The target is acyl-coenzyme A thioesterase 13.

Target sequence: MKKNPREHLRVTEQDTDRVTRLTIPPQPSEAHHSFYEDFTLQGIRVDRFQPGSISCSFTVPPRLTDRNGNMAVGAIANLVDEIGATVVHEKDAPMNVSVDMSIAYVSTAKLNDELEISAKLLGGKGFVKGTLVVLKNKTTGEVIAEGRHSLFCRTRSRI

Starting minibinder sequence: MKHITINFGGMSADDIVKAAKKVVKEYLKKRKEKGDKKAKFSAPMLQDLLELAEDSKDNLREVQKIFLFIYFFAQ

Modelled complex:
């Protein structure tokens, strides 16, 4: 982003129209997350984090429910993706890439339900690591969903 | 109970962007034809996400995350 200020600050007619109908707030290039990630993650609380595992709490917010008040399939899938990836990430390593993901939707979560979202490294072979993410209702212990996610990691598997 | 599986094996960032465009096109078509009032996201929002994916093709993981967001919220 080293354009001269005149070029950098210019707003075309097309960009003006897009801004006035903006459905996703712009983010600075140095932002930690893109808006679509923040849409999912806002409200996440990390309760415990250690090598190969993480446990989070999450209260189901209105923005992540369907019109029946059930937590959206997309919200669950994106939490599996984002939280699962954290347990294979090595500090200062290049970003990992997904190989495959499989999600079982066992039951539903409702608006305002308090969830435990846990992830653990299952193991790996070569550069591929497998993870398990489980969403549970904290109050009832009911399993909401289970996601398995394999990632290609630039560091060798430790198993 | 529902199972969903996504396999990115062998897919380039360009392949994934093309798949995301198809998902958005089909979603918007169903939305217009059925008068679907269950739509979570507006057409401009989905187009902005496709533009972000196109601009992010040098980062495969970023393209994958954008696709997963689009695909699963379009369900």
């Amino acid at each position: 982003m080293k354009k001269n200020p005149r070029e950098h600050l210019r707003v075309t007619e097309q960009d003006t129209d897009r801004v006035t109908r903006l459905t996703i707030p712009p983010q600075p290039s140095e932002a930690h997350h893109s808006f679509y990630e923040d849409f999912t993650l806002q409200g996440i609380r990390v309760d415990r984090f250690q090598p190969g595992s993480i446990s989070c709490s999450f209260t189901v917010p209105p923005r992540l429910t369907d019109r029946n008040g059930n937590m959206a399939v997309g919200a669950i899938a994106n939490l599996v993706d984002e939280i699962g990836a954290t347990v294979v990430h090595e500090k200062d390593a290049p970003m990992n890439v997904s190989v495959d993901m499989s999600i079982a939707y066992v039951s539903t979560a409702k608006l305002n339900d308090e969830l435990e979202i846990s992830a653990k490294l299952l193991g790996g072979k070569g550069f591929v690591k497998g993870t398990l993410v489980v969403l549970k209702n904290k109050t009832t212990g009911e399993v909401i969903a289970e996601g398995r996610h394999s990632l290609f990691c630039r560091t060798r598997s430790r198993i | 109970m529902k199972h969903i599986t996504i396999n990115f094996g062998g897919m380039s960032a360009d392949d994934i962007v093309k798949a995301a465009k198809k998902v958005v096109k089909e979603y918007l078509k169903k939305r217009k034809e059925k008068g679907d009032k269950k739509a979570k996201f507006s057409a401009p929002m989905l187009q902005d996400l496709l533009e972000l994916a196109e601009d992010s093709k040098d980062n495969l993981r970023e393209v994958q995350k954008i696709f997963l967001f689009i695909y699963f919220f379009a369900q």

All structures and binding changes described here are computed predictions rather than experimental observations.

Rate the binder replacement K38D: is it predicted to help, hurt or be neutral?

Result: It helps, and this candidate becomes the running best. The binder's loop residue Lys38 only grazes target Arg67, whereas Asp38 rests against it. Exchanging a positive charge for a negative one beside an arginine plausibly turns repulsion into attraction.

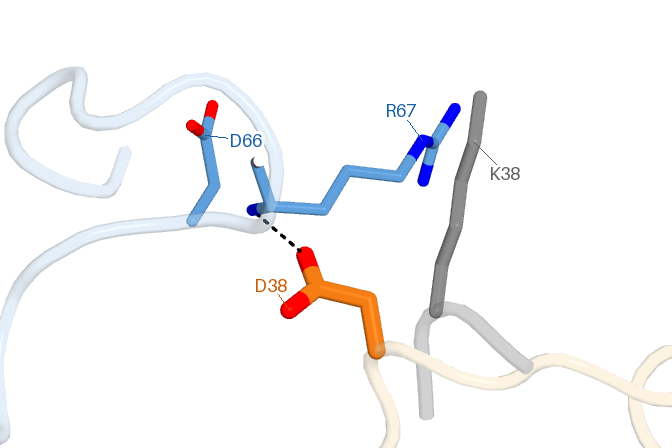
K38D beside target Asp66 and Arg67, with the old side chain gray, the new one orange and target residues blue. Dashes in these pictures mark polar contacts in a single prediction; a bond that most other predictions lack is treated as absent in the text.

Is the L49Q/L60I candidate predicted to strengthen or weaken binding?

Result: It is predicted to weaken it greatly and is dropped. Binder Leu49 lies against target Tyr36, and binder Leu60 against target Val97, but the candidate has no reliable bound structure. Polar glutamine may suit the aromatic surface poorly, though either replacement could be responsible.

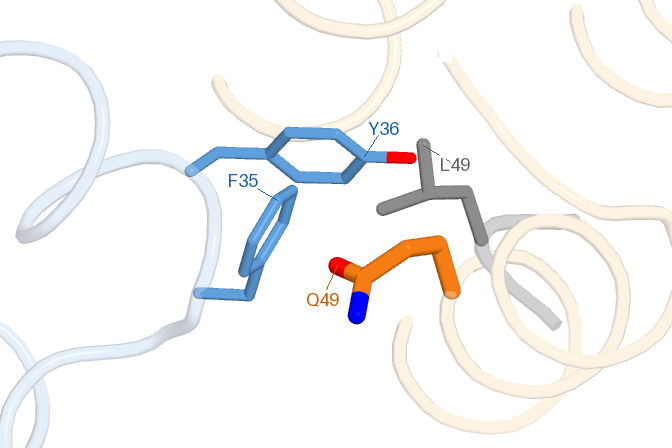
L49Q with target Phe35 and Tyr36.

Is K2R/L60A expected to be deleterious to binding?

Result: No, it is about neutral, and the running best stands. Binder Arg2 keeps the lysine's backbone hydrogen bond and packing with target Tyr105, and binder Ala60 still reaches target Val97. These contacts seem not to require the original side chains.

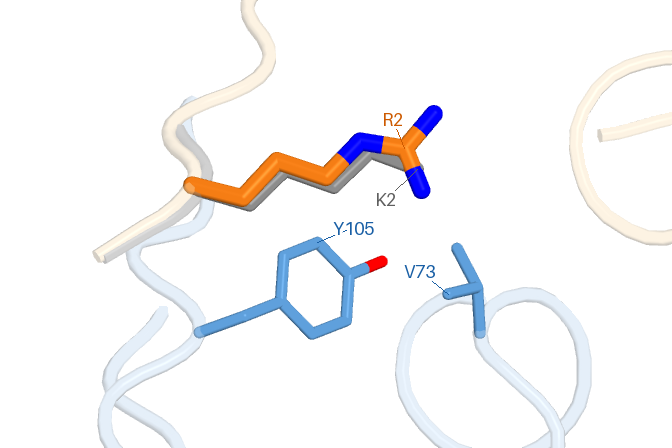
K2R with target Val73 and Tyr105.

True or false: K2L/I4Q would boost the binder's predicted affinity.

Result: True, predicted affinity rises, and both replacements are carried forward. Binder Leu2 preserves the backbone bond and packing with target Tyr105. On the binder's strand, Gln4 keeps the isoleucine's backbone pairing with target Ile103 and its packing against Tyr105, while adding a hydrogen bond to that tyrosine. This bond may contribute, but neither replacement is tested alone.

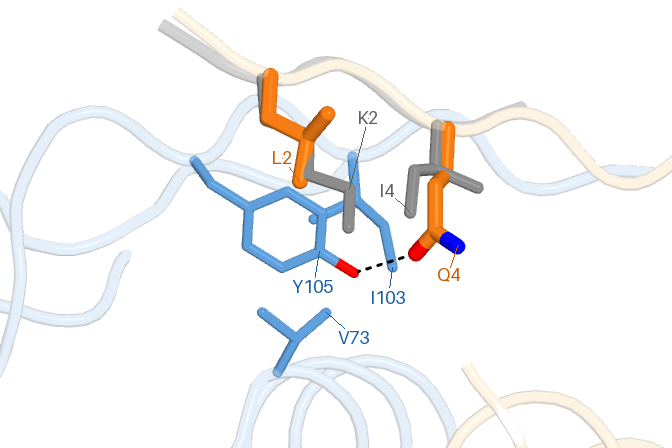
I4Q and K2L with target Val73, Ile103 and Tyr105.

Is the R61M candidate modelled to bind less or more avidly than the running best?

Result: Far less avidly in the prediction, so it is set aside. Arg61, on the binder's third helix, forms a salt bridge with target Asp81, hydrogen bonds to target Ser98 and touches target Met95. Methionine keeps only the Met95 contact, suggesting that the arginine's charged, hydrogen-bonding tip matters.

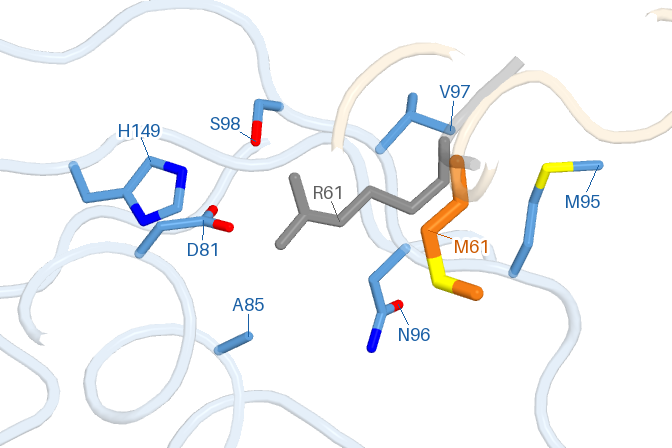
R61M with target residues including Asp81, Met95 and Ser98.

Rate I6V/A74L: does it help, hurt or leave predicted binding unchanged?

Result: It helps, and both replacements join the running best. Binder Val6 retains the strand's backbone bond to target Met101, while binder position 74 has no lasting target contact with either side chain. Elsewhere, binder Leu49 and Phe69 gain contact with target Phe35 and Asn78 respectively, and binder Phe72 leaves target Gly74. The benefit may be indirect, since contacts at the replaced positions do not explain it.

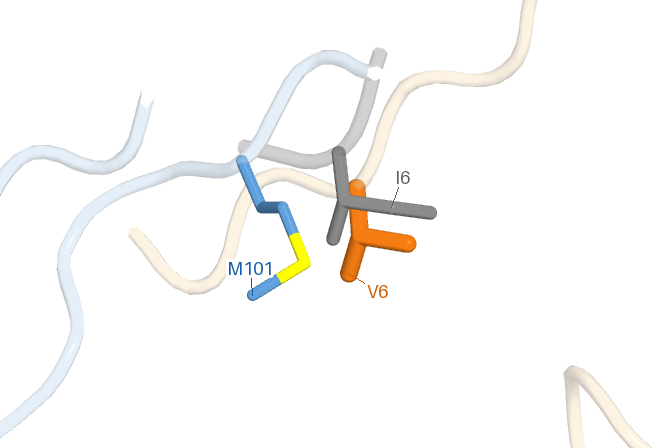
I6V with target Met101.

Is L68I predicted to strengthen or weaken binding?

Result: Neither; predicted binding stays about the same, and the binder keeps Leu68. Both isomers sit against target Asp81 and Met101 from the third helix, so this spot appears to tolerate a change in branching.

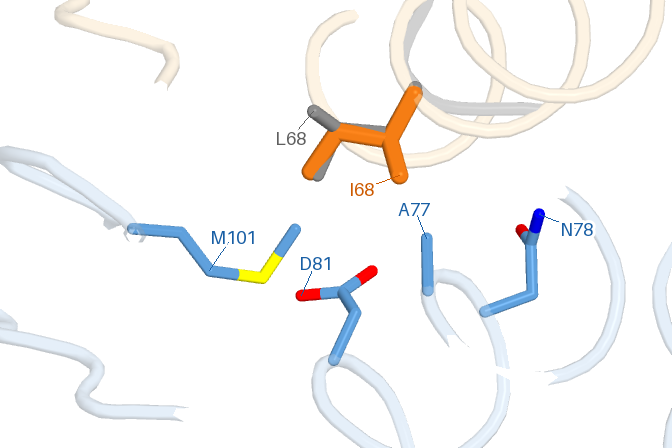
L68I with target Ala77, Asn78, Asp81 and Met101.

Is K65Y/F73I computed to be deleterious to binding?

Result: Yes, severely, and it is discarded. On the binder's third helix, Lys65 leans on target Tyr36 and forms a salt bridge with target Glu37. Binder Phe73 nestles among target Phe39, Leu64, Gly74 and Ala75. The candidate cannot be placed with confidence, so losing the charge and losing the aromatic ring are both possible causes.

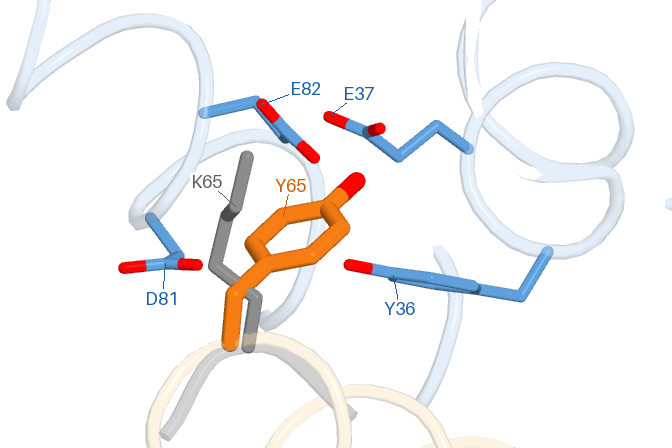
K65Y laid onto the earlier design's pose, with target Tyr36, Glu37, Asp81 and Glu82.

True or false: D48E/K65L would raise computed affinity.

Result: False; computed affinity falls sharply, and the running best stays. No trustworthy complex emerges. Binder Asp48 only brushes target Pro26, so the likelier cause is that leucine cannot reproduce binder Lys65's salt bridge to target Glu37, although the two effects are not separated.

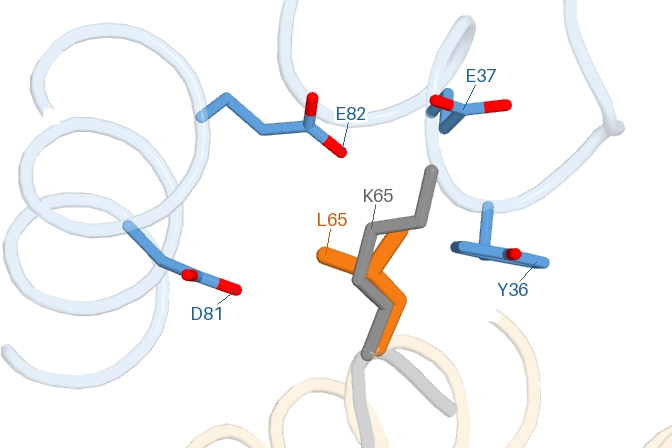
K65L with target Tyr36, Glu37, Asp81 and Glu82.

Would you expect L2E/F41Q to bind less or more avidly than the running best?

Result: Less avidly, by prediction, and it is not kept. Binder Glu2 maintains the backbone bond to target Tyr105 and packs against it. Binder Gln41, however, gives up the phenylalanine's contact with target Phe39, and neighbouring binder Lys40 loses its hydrogen bonds to the backbone of target Arg63 and Thr65. The ring may steady this binder loop, though L2E could share the blame.

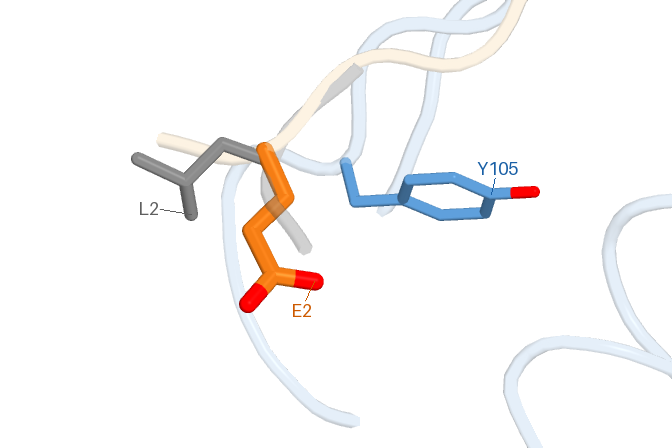
L2E with target Tyr105.

Rate G9Y/K37W: is its predicted effect helpful, harmful or neutral?

Result: Neutral, and neither loop replacement is retained. Binder Tyr9 only skims target Val99, as the glycine does, and binder position 37 finds no stable partner as lysine or tryptophan. Large rings apparently add little when they do not settle against the target.

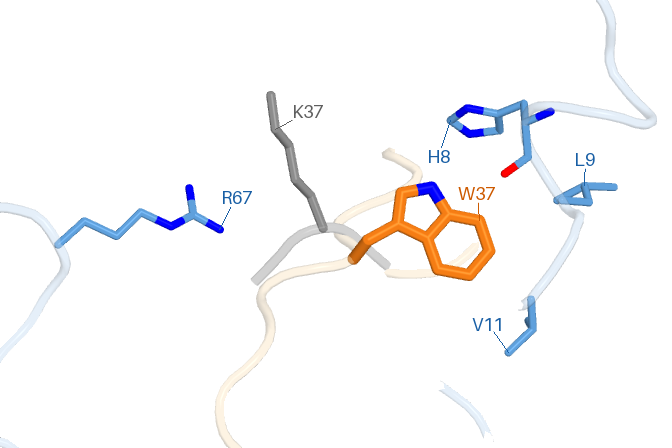
K37W with target His8, Leu9, Val11 and Arg67.

Is the E62I/K65R candidate predicted to strengthen or weaken binding?

Result: Neither; predicted binding is about level, and the running best is unchanged. Binder Ile62 loses the glutamate's hydrogen bonds to target Ser34 and Tyr36, but also removes a negative charge near target Glu37. Binder Arg65 keeps the lysine's Tyr36 contact and Glu37 salt bridge, and also pairs with target Glu82. The gains and losses may cancel.

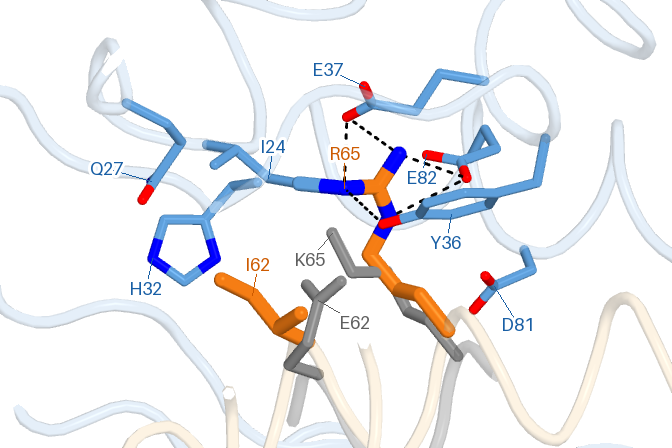
K65R and E62I with target residues including Tyr36, Glu37 and Glu82.

Is K65Y alone predicted to be deleterious to binding?

Result: Yes, strongly, so the binder keeps Lys65. The tyrosine lies against target Tyr36, Asp81 and Glu82, but the salt bridge to target Glu37 is gone. Packing seems a poor substitute for positive charge in this acidic patch, which fits the tolerated arginine candidate and the poor leucine one.

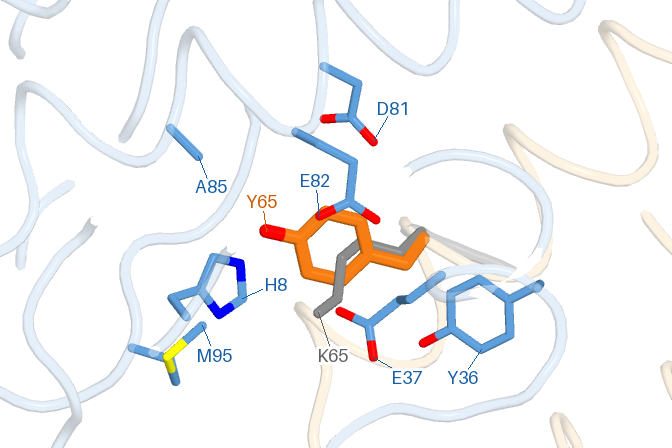
K65Y with target residues including Tyr36, Glu37, Asp81 and Glu82.

True or false: L52I/R61Q would boost modelled affinity.

Result: False; modelled affinity drops steeply, and the candidate is rejected. On the binder's second helix, Ile52 touches target Ile24 instead of the leucine's partner, target Tyr36. Binder Gln61 still contacts target Met95 and bonds to the backbone of target Asn96, but lacks the arginine's links to target Asp81 and Ser98. That loss echoes R61M, although L52I may contribute.

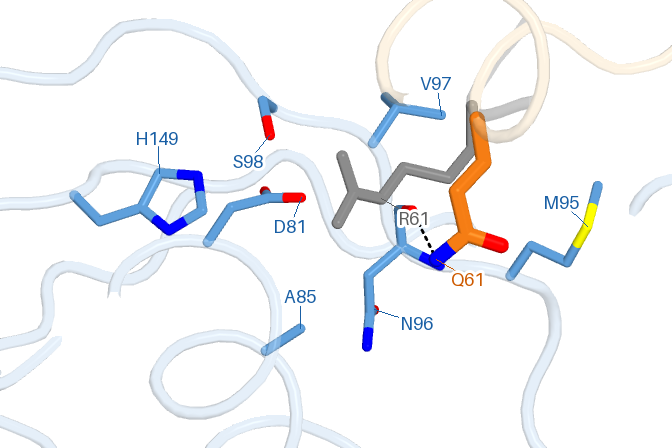
R61Q with target residues including Asp81, Met95, Asn96 and Ser98.

Can you tell whether R61I is predicted to bind less or more avidly than the running best?

Result: Much less avidly, as modelled, and the binder retains Arg61. Isoleucine preserves the packing against target Met95, Asn96 and Val97, yet forms neither the salt bridge to target Asp81 nor the hydrogen bond to target Ser98. Those polar interactions therefore look like the arginine's main contribution.

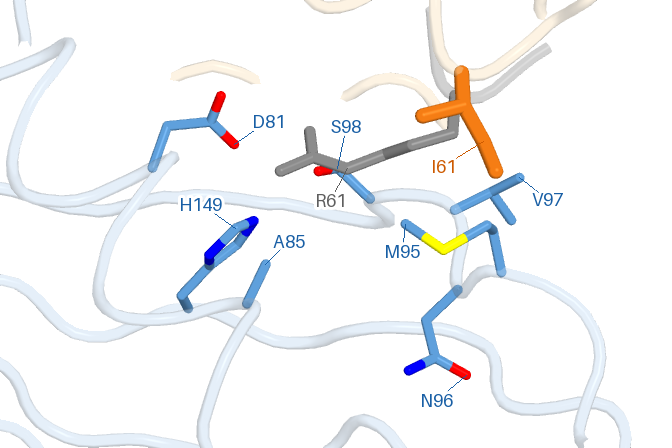
R61I with target residues including Asp81, Met95, Val97 and Ser98.

Rate R61M/F69Y: is it expected to help, hurt or be neutral?

Result: It hurts greatly and is not adopted. Its placement on the target is uncertain. In the running best, binder Phe69 sits against target Tyr36, Phe39 and Asn78, where an added hydroxyl might fit poorly. However, R61M is already very damaging alone, so the effect of F69Y remains unknown.

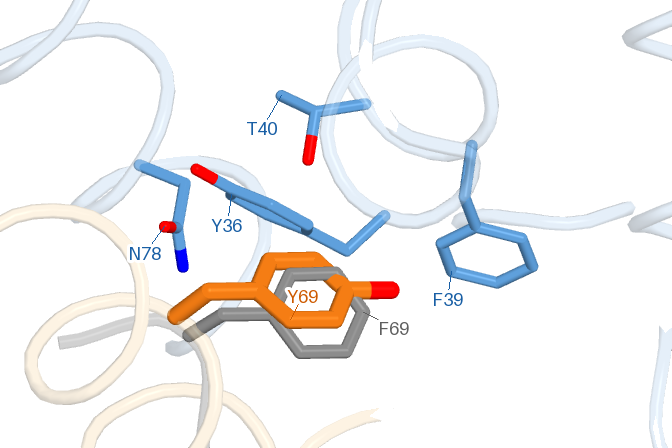
F69Y laid onto the earlier design's pose, with target Tyr36, Phe39, Thr40 and Asn78.

Is N59M/K65L predicted to strengthen or weaken binding?

Result: It is predicted to weaken it greatly, and the running best holds. The binder's loop residue Asn59 touches target Met95, but without a dependable structure the methionine's contacts are unknown. Losing binder Lys65's salt bridge to target Glu37 is again a plausible cause, with N59M's share unresolved.

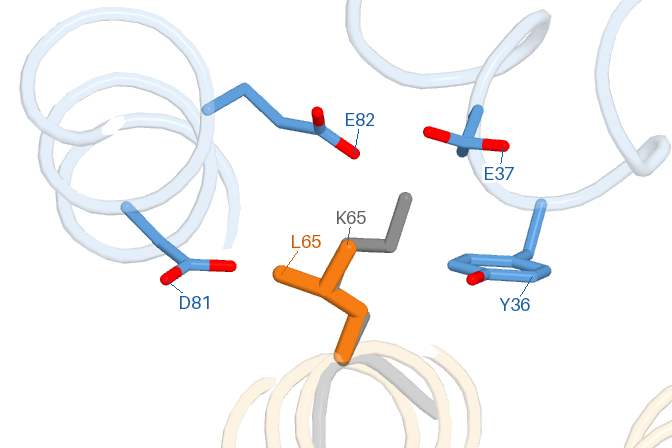
K65L laid onto the earlier design's pose, with target Tyr36, Glu37, Asp81 and Glu82.

Is T5W/F73I expected to be deleterious to binding?

Result: Yes, highly, and it is left behind. The candidate has no convincing bound arrangement. Binder Thr5 rests on target Ser102, where tryptophan may crowd the paired strands. Isoleucine may also fail to fill binder Phe73's place beside target Phe39 and Leu64. Either or both could explain the loss.

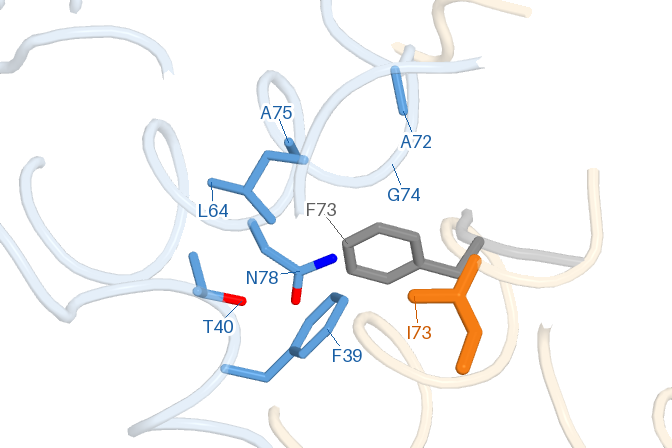
F73I laid onto the earlier design's pose, with target residues including Phe39, Leu64, Gly74 and Ala75.

The overall best design carries K2L/I4Q/I6V/K38D/A74L. It is predicted to bind far better than the starting design, and its interface is modelled with confidence.

Final sequence: MLHQTVNFGGMSADDIVKAAKKVVKEYLKKRKEKGDKDAKFSAPMLQDLLELAEDSKDNLREVQKIFLFIYFFLQ

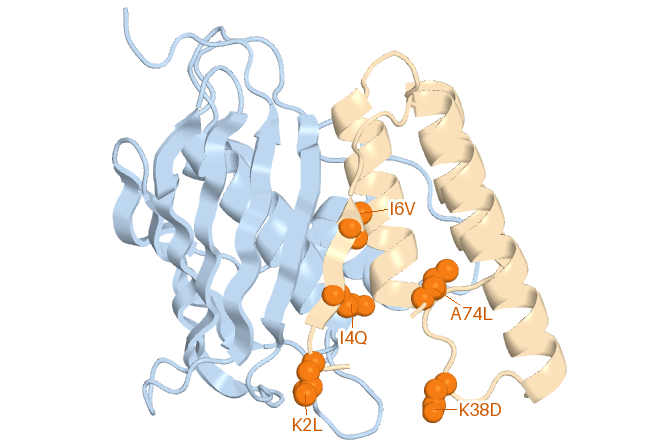
The whole final complex, with the target pale blue, the binder pale orange and side chains that differ from the start as orange spheres.

The predictions favor a binder that pairs its backbone with the target strand from Val99 to Tyr105 and lays a helix across the neighbouring acidic and hydrophobic patches. Along the paired segment, binder Leu2, Gln4 and Val6 belong to favorable combinations that preserve the backbone bonds. In the binder's loop, the predictions favor acidic Asp38 near target Arg67, and probably aromatic Phe41 against target Phe39.

On the helix, the clearest preference is for positive charge: binder Arg61 facing target Asp81 and Ser98, and lysine or possibly arginine at binder position 65 facing target Glu37. Binder position 68 accepts leucine or isoleucine. Binder Leu49, Leu52, Phe69 and Phe73 supply hydrophobic cover around target Tyr36 and Phe39 and appear worth keeping, though the evidence comes only from paired replacements. Above all, the predictions favor avoiding uncharged side chains at binder positions 61 and 65, even ones that still pack against the target.